Nanobody substitutions against a TNase-like domain-containing protein

A glutamate on one strand of the target, a TNase-like domain-containing protein, offers a negative charge beside a patch of aromatic and aliphatic side chains. A 125-residue nanobody is modelled against this site. All structures and outcomes here are predictions, and none rests on a binding measurement.

Target sequence: MYQYKAKLIKIVDGDTVDALIDCGFSTFKKERIRLYGINTPECRTRDKEEKKRGLAAKARLKELIKEGKNEFVVETTIDKKGKYGRLLGQLFRTEDSLQSYNDILVNEGHAKEYYGGKK

Starting nanobody: QVQLVETGGGLVQAGGSLRLSCAASGRSIRFRAIAWFRQAPGTEREFVALIDPGGSTNYADSVKGRFVISRDNDKNMAYLQMNSLKSEDTAIYYCGAKDPFYPDDYRNPNAYKYWGQGTQVTVSS

Folding the sequences together gives this model.
């Protein structure tokens, strides 16, 4: 199975969250999840315009997750992490949702597509 | 959770061209690798071309230089431009979508979770 129920712990920035993941078999993991395939502007920067856009992206992600009452579905491979030790995933409101939060952030202009070092 | 539909097949003379389309619905293909495979009667599905989410492409040796795969993530579409067609290209053409995150042999049809129903391409001599 590639989809897991999760509860939000903390929104780190517009493309990164900490969550408690229900892995099944009474197994729960706290993981830092990087939203796959996107990049959002930096929230911790001296560039005032980038910081503004970064905070807007973070606020939008918070709003999306709050609408699901801080619960969501993560699509990922829980046993594999990227080279930076973070879990890569797509976040969905429910297992039946058509758009991921990753997609929504791109479509709304908060995030750009990004696949690791290629731009 | 991804539905794929191929269109654009038909009858064409050797040396001609066709453009196949793969329309996705349901969940987006934006973050997935998309491939074309083909199958002639009595054979296994054969890899034709792949495009990854970032736009990098791979082709079977038999079609390299003649076929061009592309994608339009905003329209949830992928395409296969087929030029200089040969009778050996006659087959049912299928588009497939990989699950993200799994490193596996993209030339193996078992690597693909979602498939369309196929579109017939017939190249007459």
């Amino acid at each position: 199975m590639y989809q897991y129920k999760a509860k939000l712990i903390k929104i780190v920035d517009g493309d990164t969250v900490d969550a408690l993941i229900d892995c099944g078999f009474s197994t729960f993991k706290k993981e830092r999840i990087r939203l796959y395939g996107i990049n959002t502007p930096e929230c911790r920067t001296r560039d005032k315009e980038e910081k503004k856009r970064g905070l807007a992206a973070k606020a939008r992600l918070k709003e999306l997750i709050k609408e699901g009452k801080n619960e969501f579905v993560v699509e990922t491979t829980i046993d594999k992490k990227g080279k930076y030790g973070r879990l890569l995933g797509q976040l969905f409101r429910t297992e039946d949702s058509l758009q991921s939060y990753n997609d929504i952030l791109v479509n709304e202009g908060h995030a750009k597509e990004y696949y690791g070092g290629k731009k | 959770q991804v539905q794929l539909v191929e269109t654009g097949g038909g009858l064409v003379q050797a040396g001609g061209s066709l453009r196949l389309s793969c329309a996705a619905s349901g969940r987006s293909i934006r973050f997935r690798a998309i491939a074309w495979f083909r199958q002639a009667p009595g054979t296994e599905r054969e890899f034709v071309a792949l495009i990854d989410p970032g736009g990098s492409t791979n082709y079977a040796d038999s079609v390299k230089g003649r076929f061009v795969i592309s994608r339009d993530n905003d329209k949830n579409m992928a395409y296969l431009q087929m030029n200089s067609l040969k009778s050996e290209d006659t087959a049912i053409y299928y588009c497939g979508a990989k699950d993200p995150f799994y490193p596996d042999d993209y030339r193996n049809p078992n690597a693909y979770k979602y498939w369309g129903q196929g579109t017939q391409v017939t190249v007459s001599s």

Numbering is sequential along each chain and follows no antibody scheme. In the starting model, R27 and R32 of the binder's CDR1 form salt bridges with that glutamate, target E75, while binder R30 pairs with target D103 and E113. Binder F31 lies among target Y36, G37, I38, Q90, N102 and Y115. From CDR3, F101 rests against target Y36, T76, L88 and G89. Substitutions are always in the binder, and each variant is built on and compared with the reference, the best design up to that point.

The variant with R27Y, R30E and P53K ranks far worse than the start. It has no reliable pose, so only the old contacts offer clues. Both CDR1 arginines paired with target acids, and a glutamate at 30 would probably be repelled by target D103 and E113. CDR2 also gives up the proline that lay against target Y115.

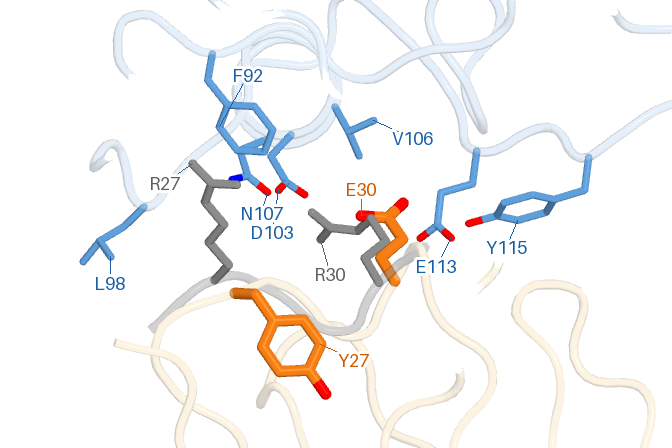
R27Y and R30E overlaid on the earlier pose near target F92, D103 and E113, with old side chains gray, new ones orange and target residues blue. Dashes in these pictures mark polar contacts in a single prediction; some don't hold up in repeat predictions, and the text doesn't count them.

R32Y with G54P comes out ahead in the prediction. In CDR1, Y32 trades the salt bridge to target E75 for a hydrogen bond and packs against that residue and target M1. In CDR2, P54 sits against target Y115, which glycine only grazed. Binder Q1 and S28 also gain backbone hydrogen bonds to target E95 and L98, respectively. Closer packing may explain the gain, and both substitutions enter the reference.

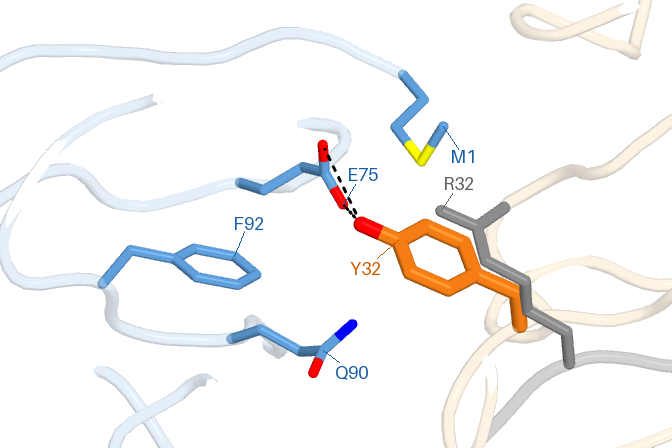
R32Y beside target M1, E75, Q90 and F92.

S28G and P54T together rank far worse, with no dependable pose. Binder S28 bonded to target L98 through its backbone, which glycine could also do, so that contact does not explain the result. Added flexibility in CDR1 or altered packing at target Y115 may contribute.

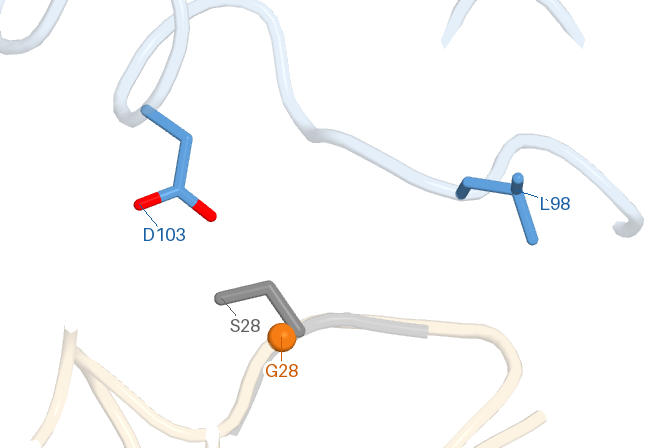
S28G with target L98 and D103.

Combining S28T with K113G gives a variant that ranks better. T28 keeps the backbone bond to target L98, adds packing against it and forms a hydrogen bond to target D103. Threonine plausibly suits this spot because it offers both a methyl and a hydroxyl. In CDR3, G113 gives up most of the lysine's contact with target M1. The two cannot be credited separately, and both are carried forward.

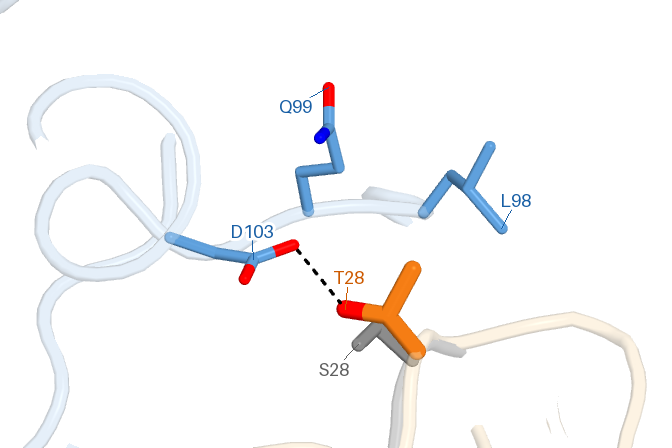
S28T with target L98, Q99 and D103.

With R27A, Y32N and G113N, the design falls far behind in the prediction. The pose shifts, and A27 merely brushes target L98, where arginine had reached target E75, F92 and the backbone of E95 and S97. Neither asparagine holds a steady contact. Shortening both CDR1 side chains that held target E75 is a likely cause.

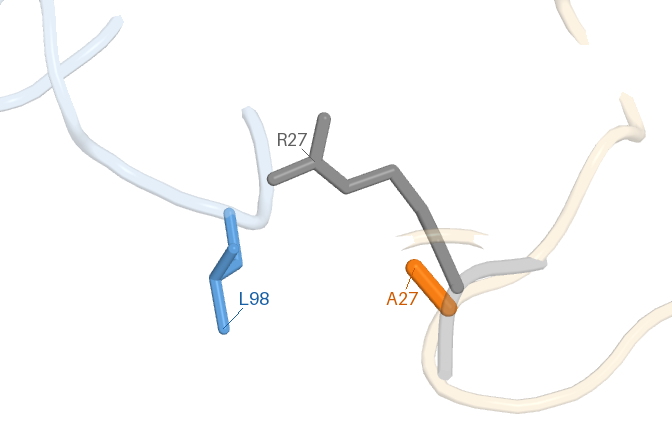
R27A near target L98, with the earlier binder overlaid on the variant's pose.

A variant carrying T28S, F31E and Y32F ranks far worse and cannot be placed with confidence. Glutamate puts a charge where the phenylalanine ring was enclosed, close to the target's acidic D103. F32 also lacks the hydroxyl available to bond with target E75. Either could be costly.

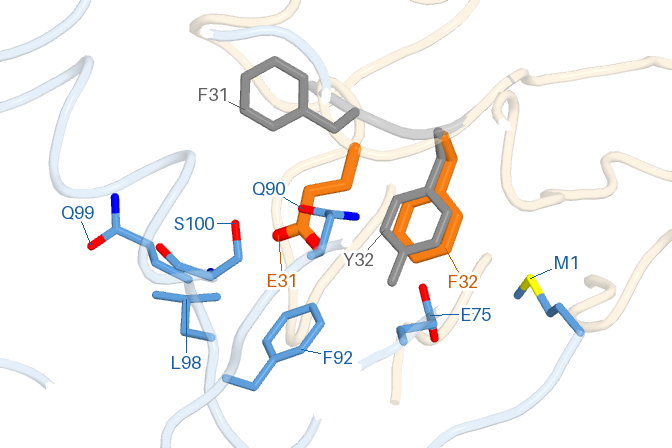
F31E and Y32F overlaid on the earlier pose, with target M1, E75, Q90 and F92.

R27S plus G113F also comes out far behind, without a credible pose. Serine has neither the charge to pair with target E75 nor the length to span target F92 and the E95 loop. The bulky new ring near target M1 could add to the problem.

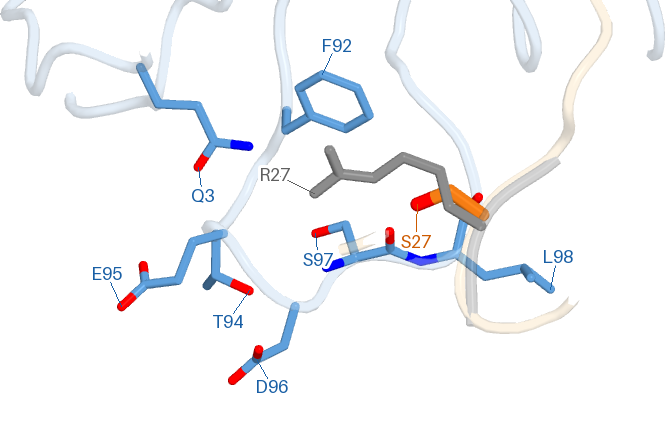
R27S overlaid on the earlier pose, with target Q3, F92, E95 and S97.

The pair T28K and F31Y ranks far worse. No reliable pose emerges, although tyrosine adds only a hydroxyl to the ring at 31. That ring may have no room to spare among target Y36, G37 and Q90, or lysine may fit poorly where threonine lay between target L98 and D103.

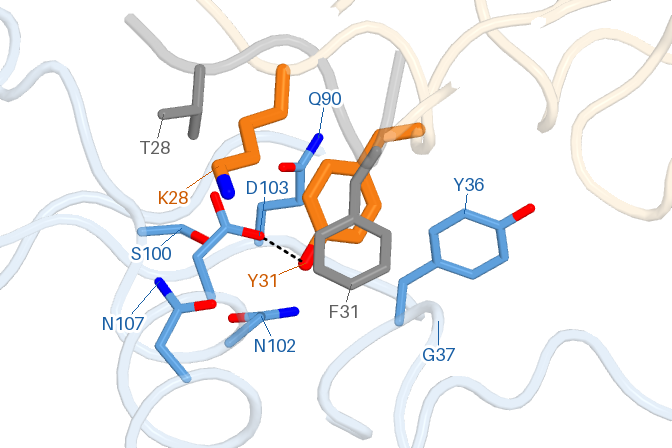
F31Y and T28K with target Y36, G37, Q90 and D103.

T28S with Y102D ranks about level with the reference, which stays as it is. S28 retains the hydrogen bonds to target L98 and D103 but loses the packing on L98. In CDR3, D102 exchanges the tyrosine's contacts with target T77 and L88 for a salt bridge to target K80, and binder P103 settles against that lysine too. Gains and losses may cancel, or both positions may be fairly tolerant.

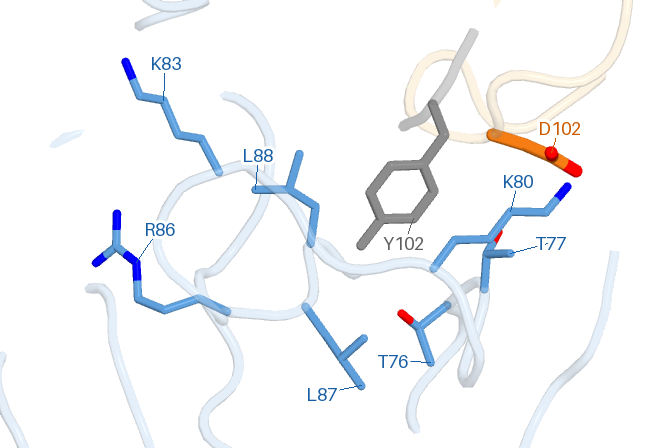
Y102D with target T77, K80 and L88.

P54G and F101I leave the design far behind in the prediction. The CDR3 phenylalanine had covered target Y36, L88 and their neighbours, whereas I101 is modelled against target K7 and I9, outside the original site. G54 leaves target Y115 and lightly touches target S26 and F28. A branched side chain may be unable to replace the flat ring in holding the binder in place.

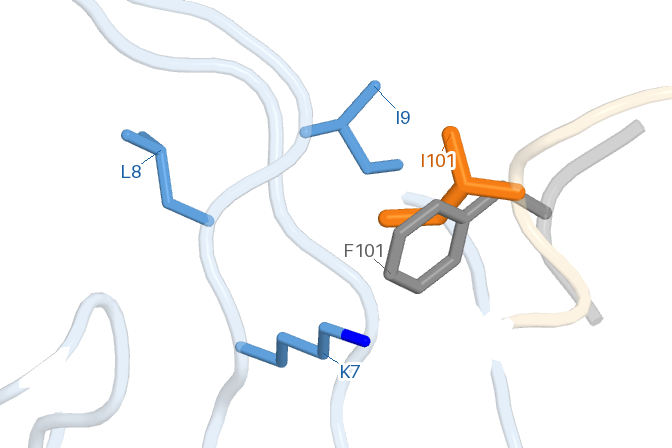
F101I near target K7, L8 and I9, with the earlier binder overlaid on the variant's pose.

R27Y combined with Y114R ranks far worse and yields no trustworthy pose. Binder Y114, in CDR3, had packed on target M1 and hydrogen-bonded to target Q3 and E75. The swap thus disturbs two partners of E75, and a new arginine at 114 does not appear to make up for the one removed at 27.

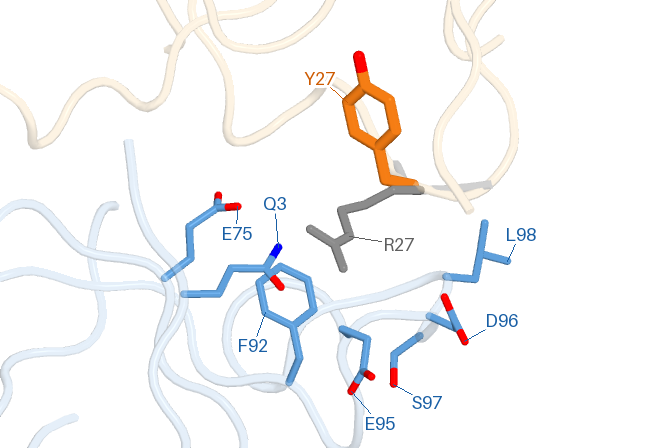
R27Y overlaid on the earlier pose, with target Q3, E75, F92 and E95.

The variant with F31R and D99E ranks worse. R31 still packs on target Y36 and Q90 and forms salt bridges with target D103 and E113. However, the ring's packing on target I38 and N102 is gone, and binder R30 loses its bonds to target D103 and N107. The new arginine may be competing with its neighbour. In CDR3, E99 keeps a negative charge close to target E75, as aspartate did.

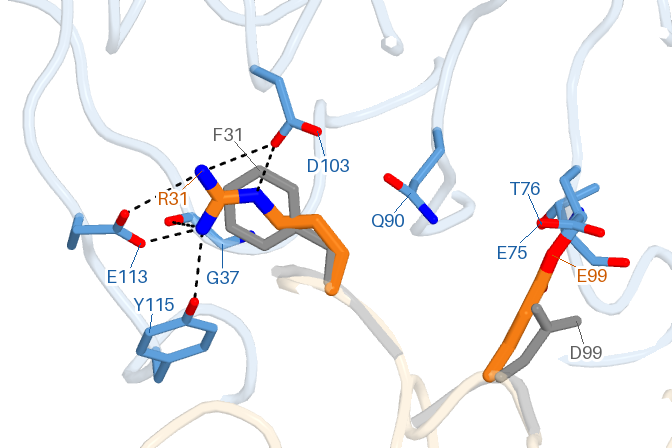
F31R and D99E with target G37, E75, Q90, D103 and E113.

F31I together with Y102F comes out far behind, with no dependable pose. Isoleucine is hydrophobic but may not fill the space the ring occupied around target Y36 and G37. F102 has no hydroxyl to offer the backbone of target L88, though the earlier aspartate variant also gave up that bond and held level. This points tentatively to position 31.

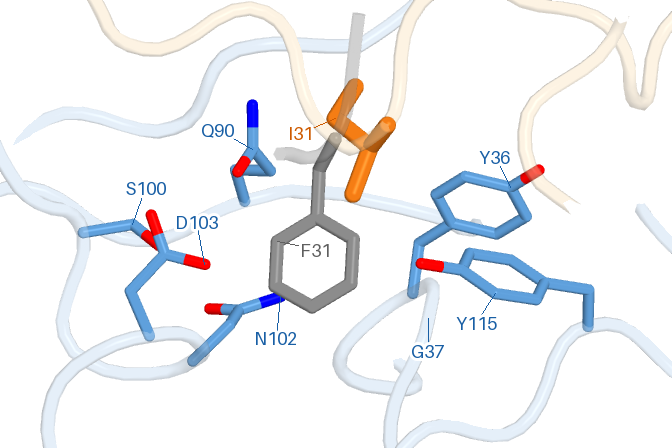
F31I with target Y36, G37, Q90, N102 and Y115.

Introducing G26D and P54Y makes the design rank far worse, and its pose is uncertain. G26 in CDR1 only skimmed the target loop from D96 to L98, where an aspartate could meet a like charge. A tyrosine at 54 might crowd target Y115. The contacts do not settle which matters.

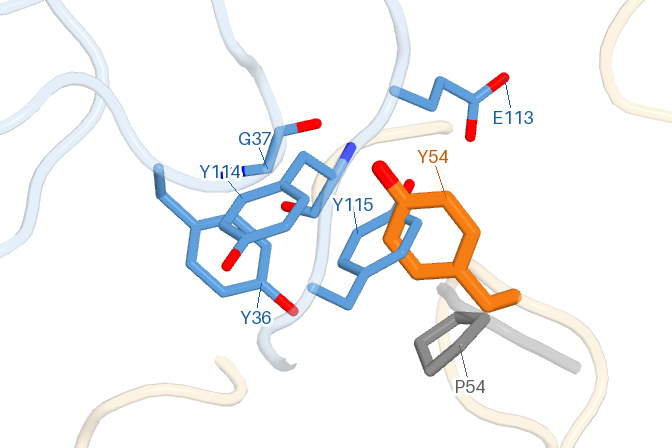
P54Y overlaid on the earlier pose, with target Y36, E113 and Y115.

R27G, F31T and Y102H together rank far worse. The prediction finds no convincing placement. Glycine removes the side chain that paired with target E75, and threonine leaves a small polar group in the space the phenylalanine filled. With both CDR1 changes present, little can be learned about histidine near target L88.

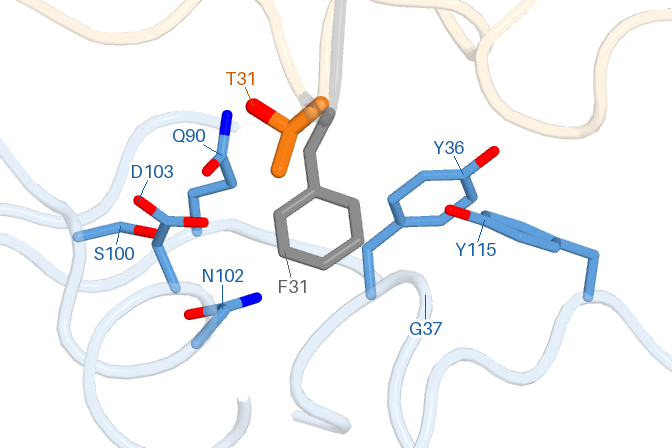
F31T overlaid on the earlier pose, with target Y36, G37, Q90 and Y115.

A variant with R27G, D99Q and G113Q lands far behind in the prediction. Q99 removes the like charge beside target E75 and gains a hydrogen bond to target T77, both seemingly helpful. But G27 makes only a glancing contact with target L98, Q113 has no steady partner, and binder T28 and Y32 lose some packing. The missing arginine probably outweighs any benefit at 99.

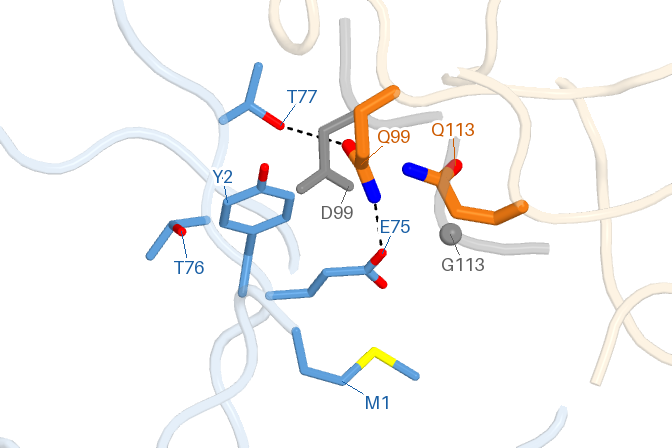
D99Q and G113Q with target M1, E75, T76 and T77.

P54G, D99L and Y102S together rank better. L99 packs against target E75 and T76 without the aspartate's negative charge, and relief of that repulsion is a plausible reason for the gain. G54 and S102 make only light contact with target Y115 and T77, respectively, while binder P103 gains packing on target K80. All three substitutions pass into the reference. Since glycine at 54 is tolerated here, F101I is the likelier cause of the earlier drop with P54G.

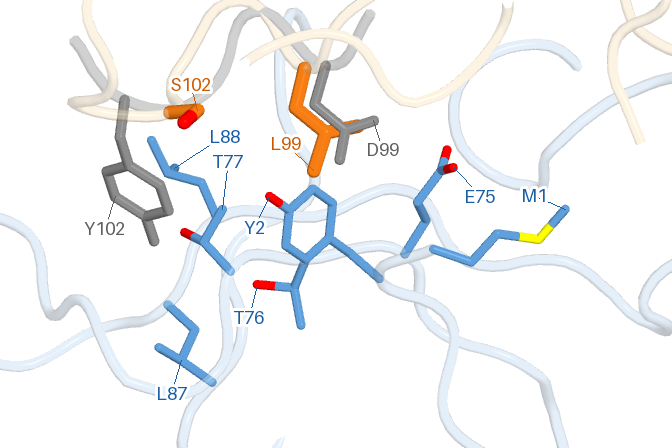
Y102S and D99L with target E75, T76, T77 and L88.

T28S with Y32R comes out far behind in the prediction. R32 restores the salt bridge to target E75, but both Y32 and binder L99 had packed against that residue, and this packing is lost. S28 keeps only its backbone bond to target L98. T28S was part of an earlier variant that held level, so the loss of Y32 may matter more, though it is not isolated.

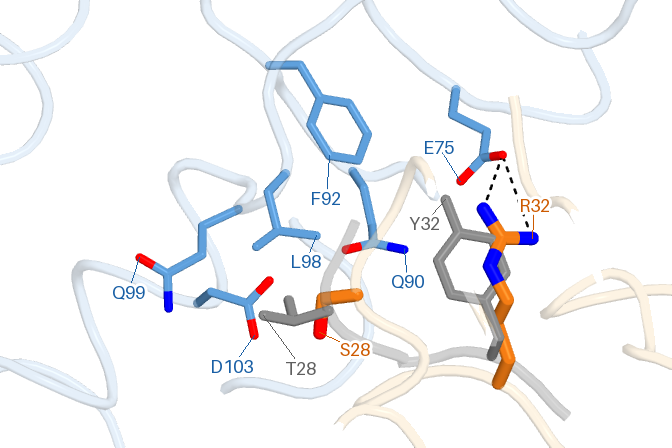
T28S and Y32R with target E75, F92, L98 and D103.

The best design overall carries S28T, R32Y, D99L, Y102S and K113G, with position 54 back at its original glycine. It ranks far better than the start, and its interface is predicted with confidence.

Final nanobody: QVQLVETGGGLVQAGGSLRLSCAASGRTIRFYAIAWFRQAPGTEREFVALIDPGGSTNYADSVKGRFVISRDNDKNMAYLQMNSLKSEDTAIYYCGAKLPFSPDDYRNPNAYGYWGQGTQVTVSS

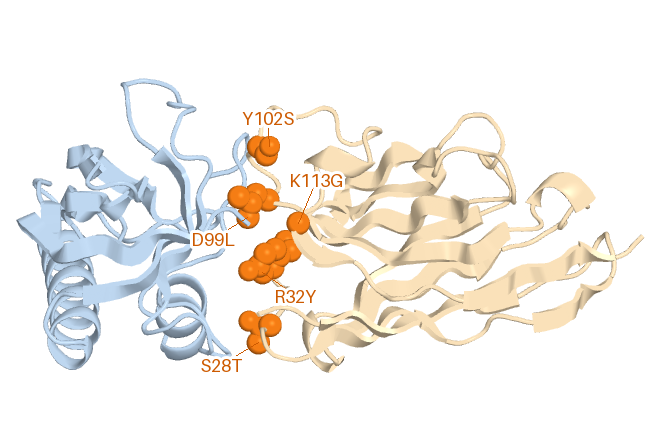
The final complex, with the target pale blue, the binder pale orange and side chains that differ from the start shown as orange spheres.

The predictions favor a binder that surrounds target E75 with complementary side chains: arginine at 27 for the salt bridge, tyrosines at 32 and 114 for hydrogen bonds, and leucine at 99 for uncharged packing. They also favor phenylalanines at 31 and 101, against the surface around target Y36. Threonine at 28 suits target L98 and D103, and arginine at 30 pairs with target D103 and reaches target N107. Binder positions 54, 102 and 113 can be small and contribute little contact.

The changes to avoid, by the same predictions, are replacing R27, F31 or F101, removing the tyrosine at 32, and placing acidic side chains next to the target's acids. Every variant that replaces R27, F31 or F101 ranks worse, even when it gains salt bridges. Because substitutions are always tested in combination, these preferences for single positions remain inferences.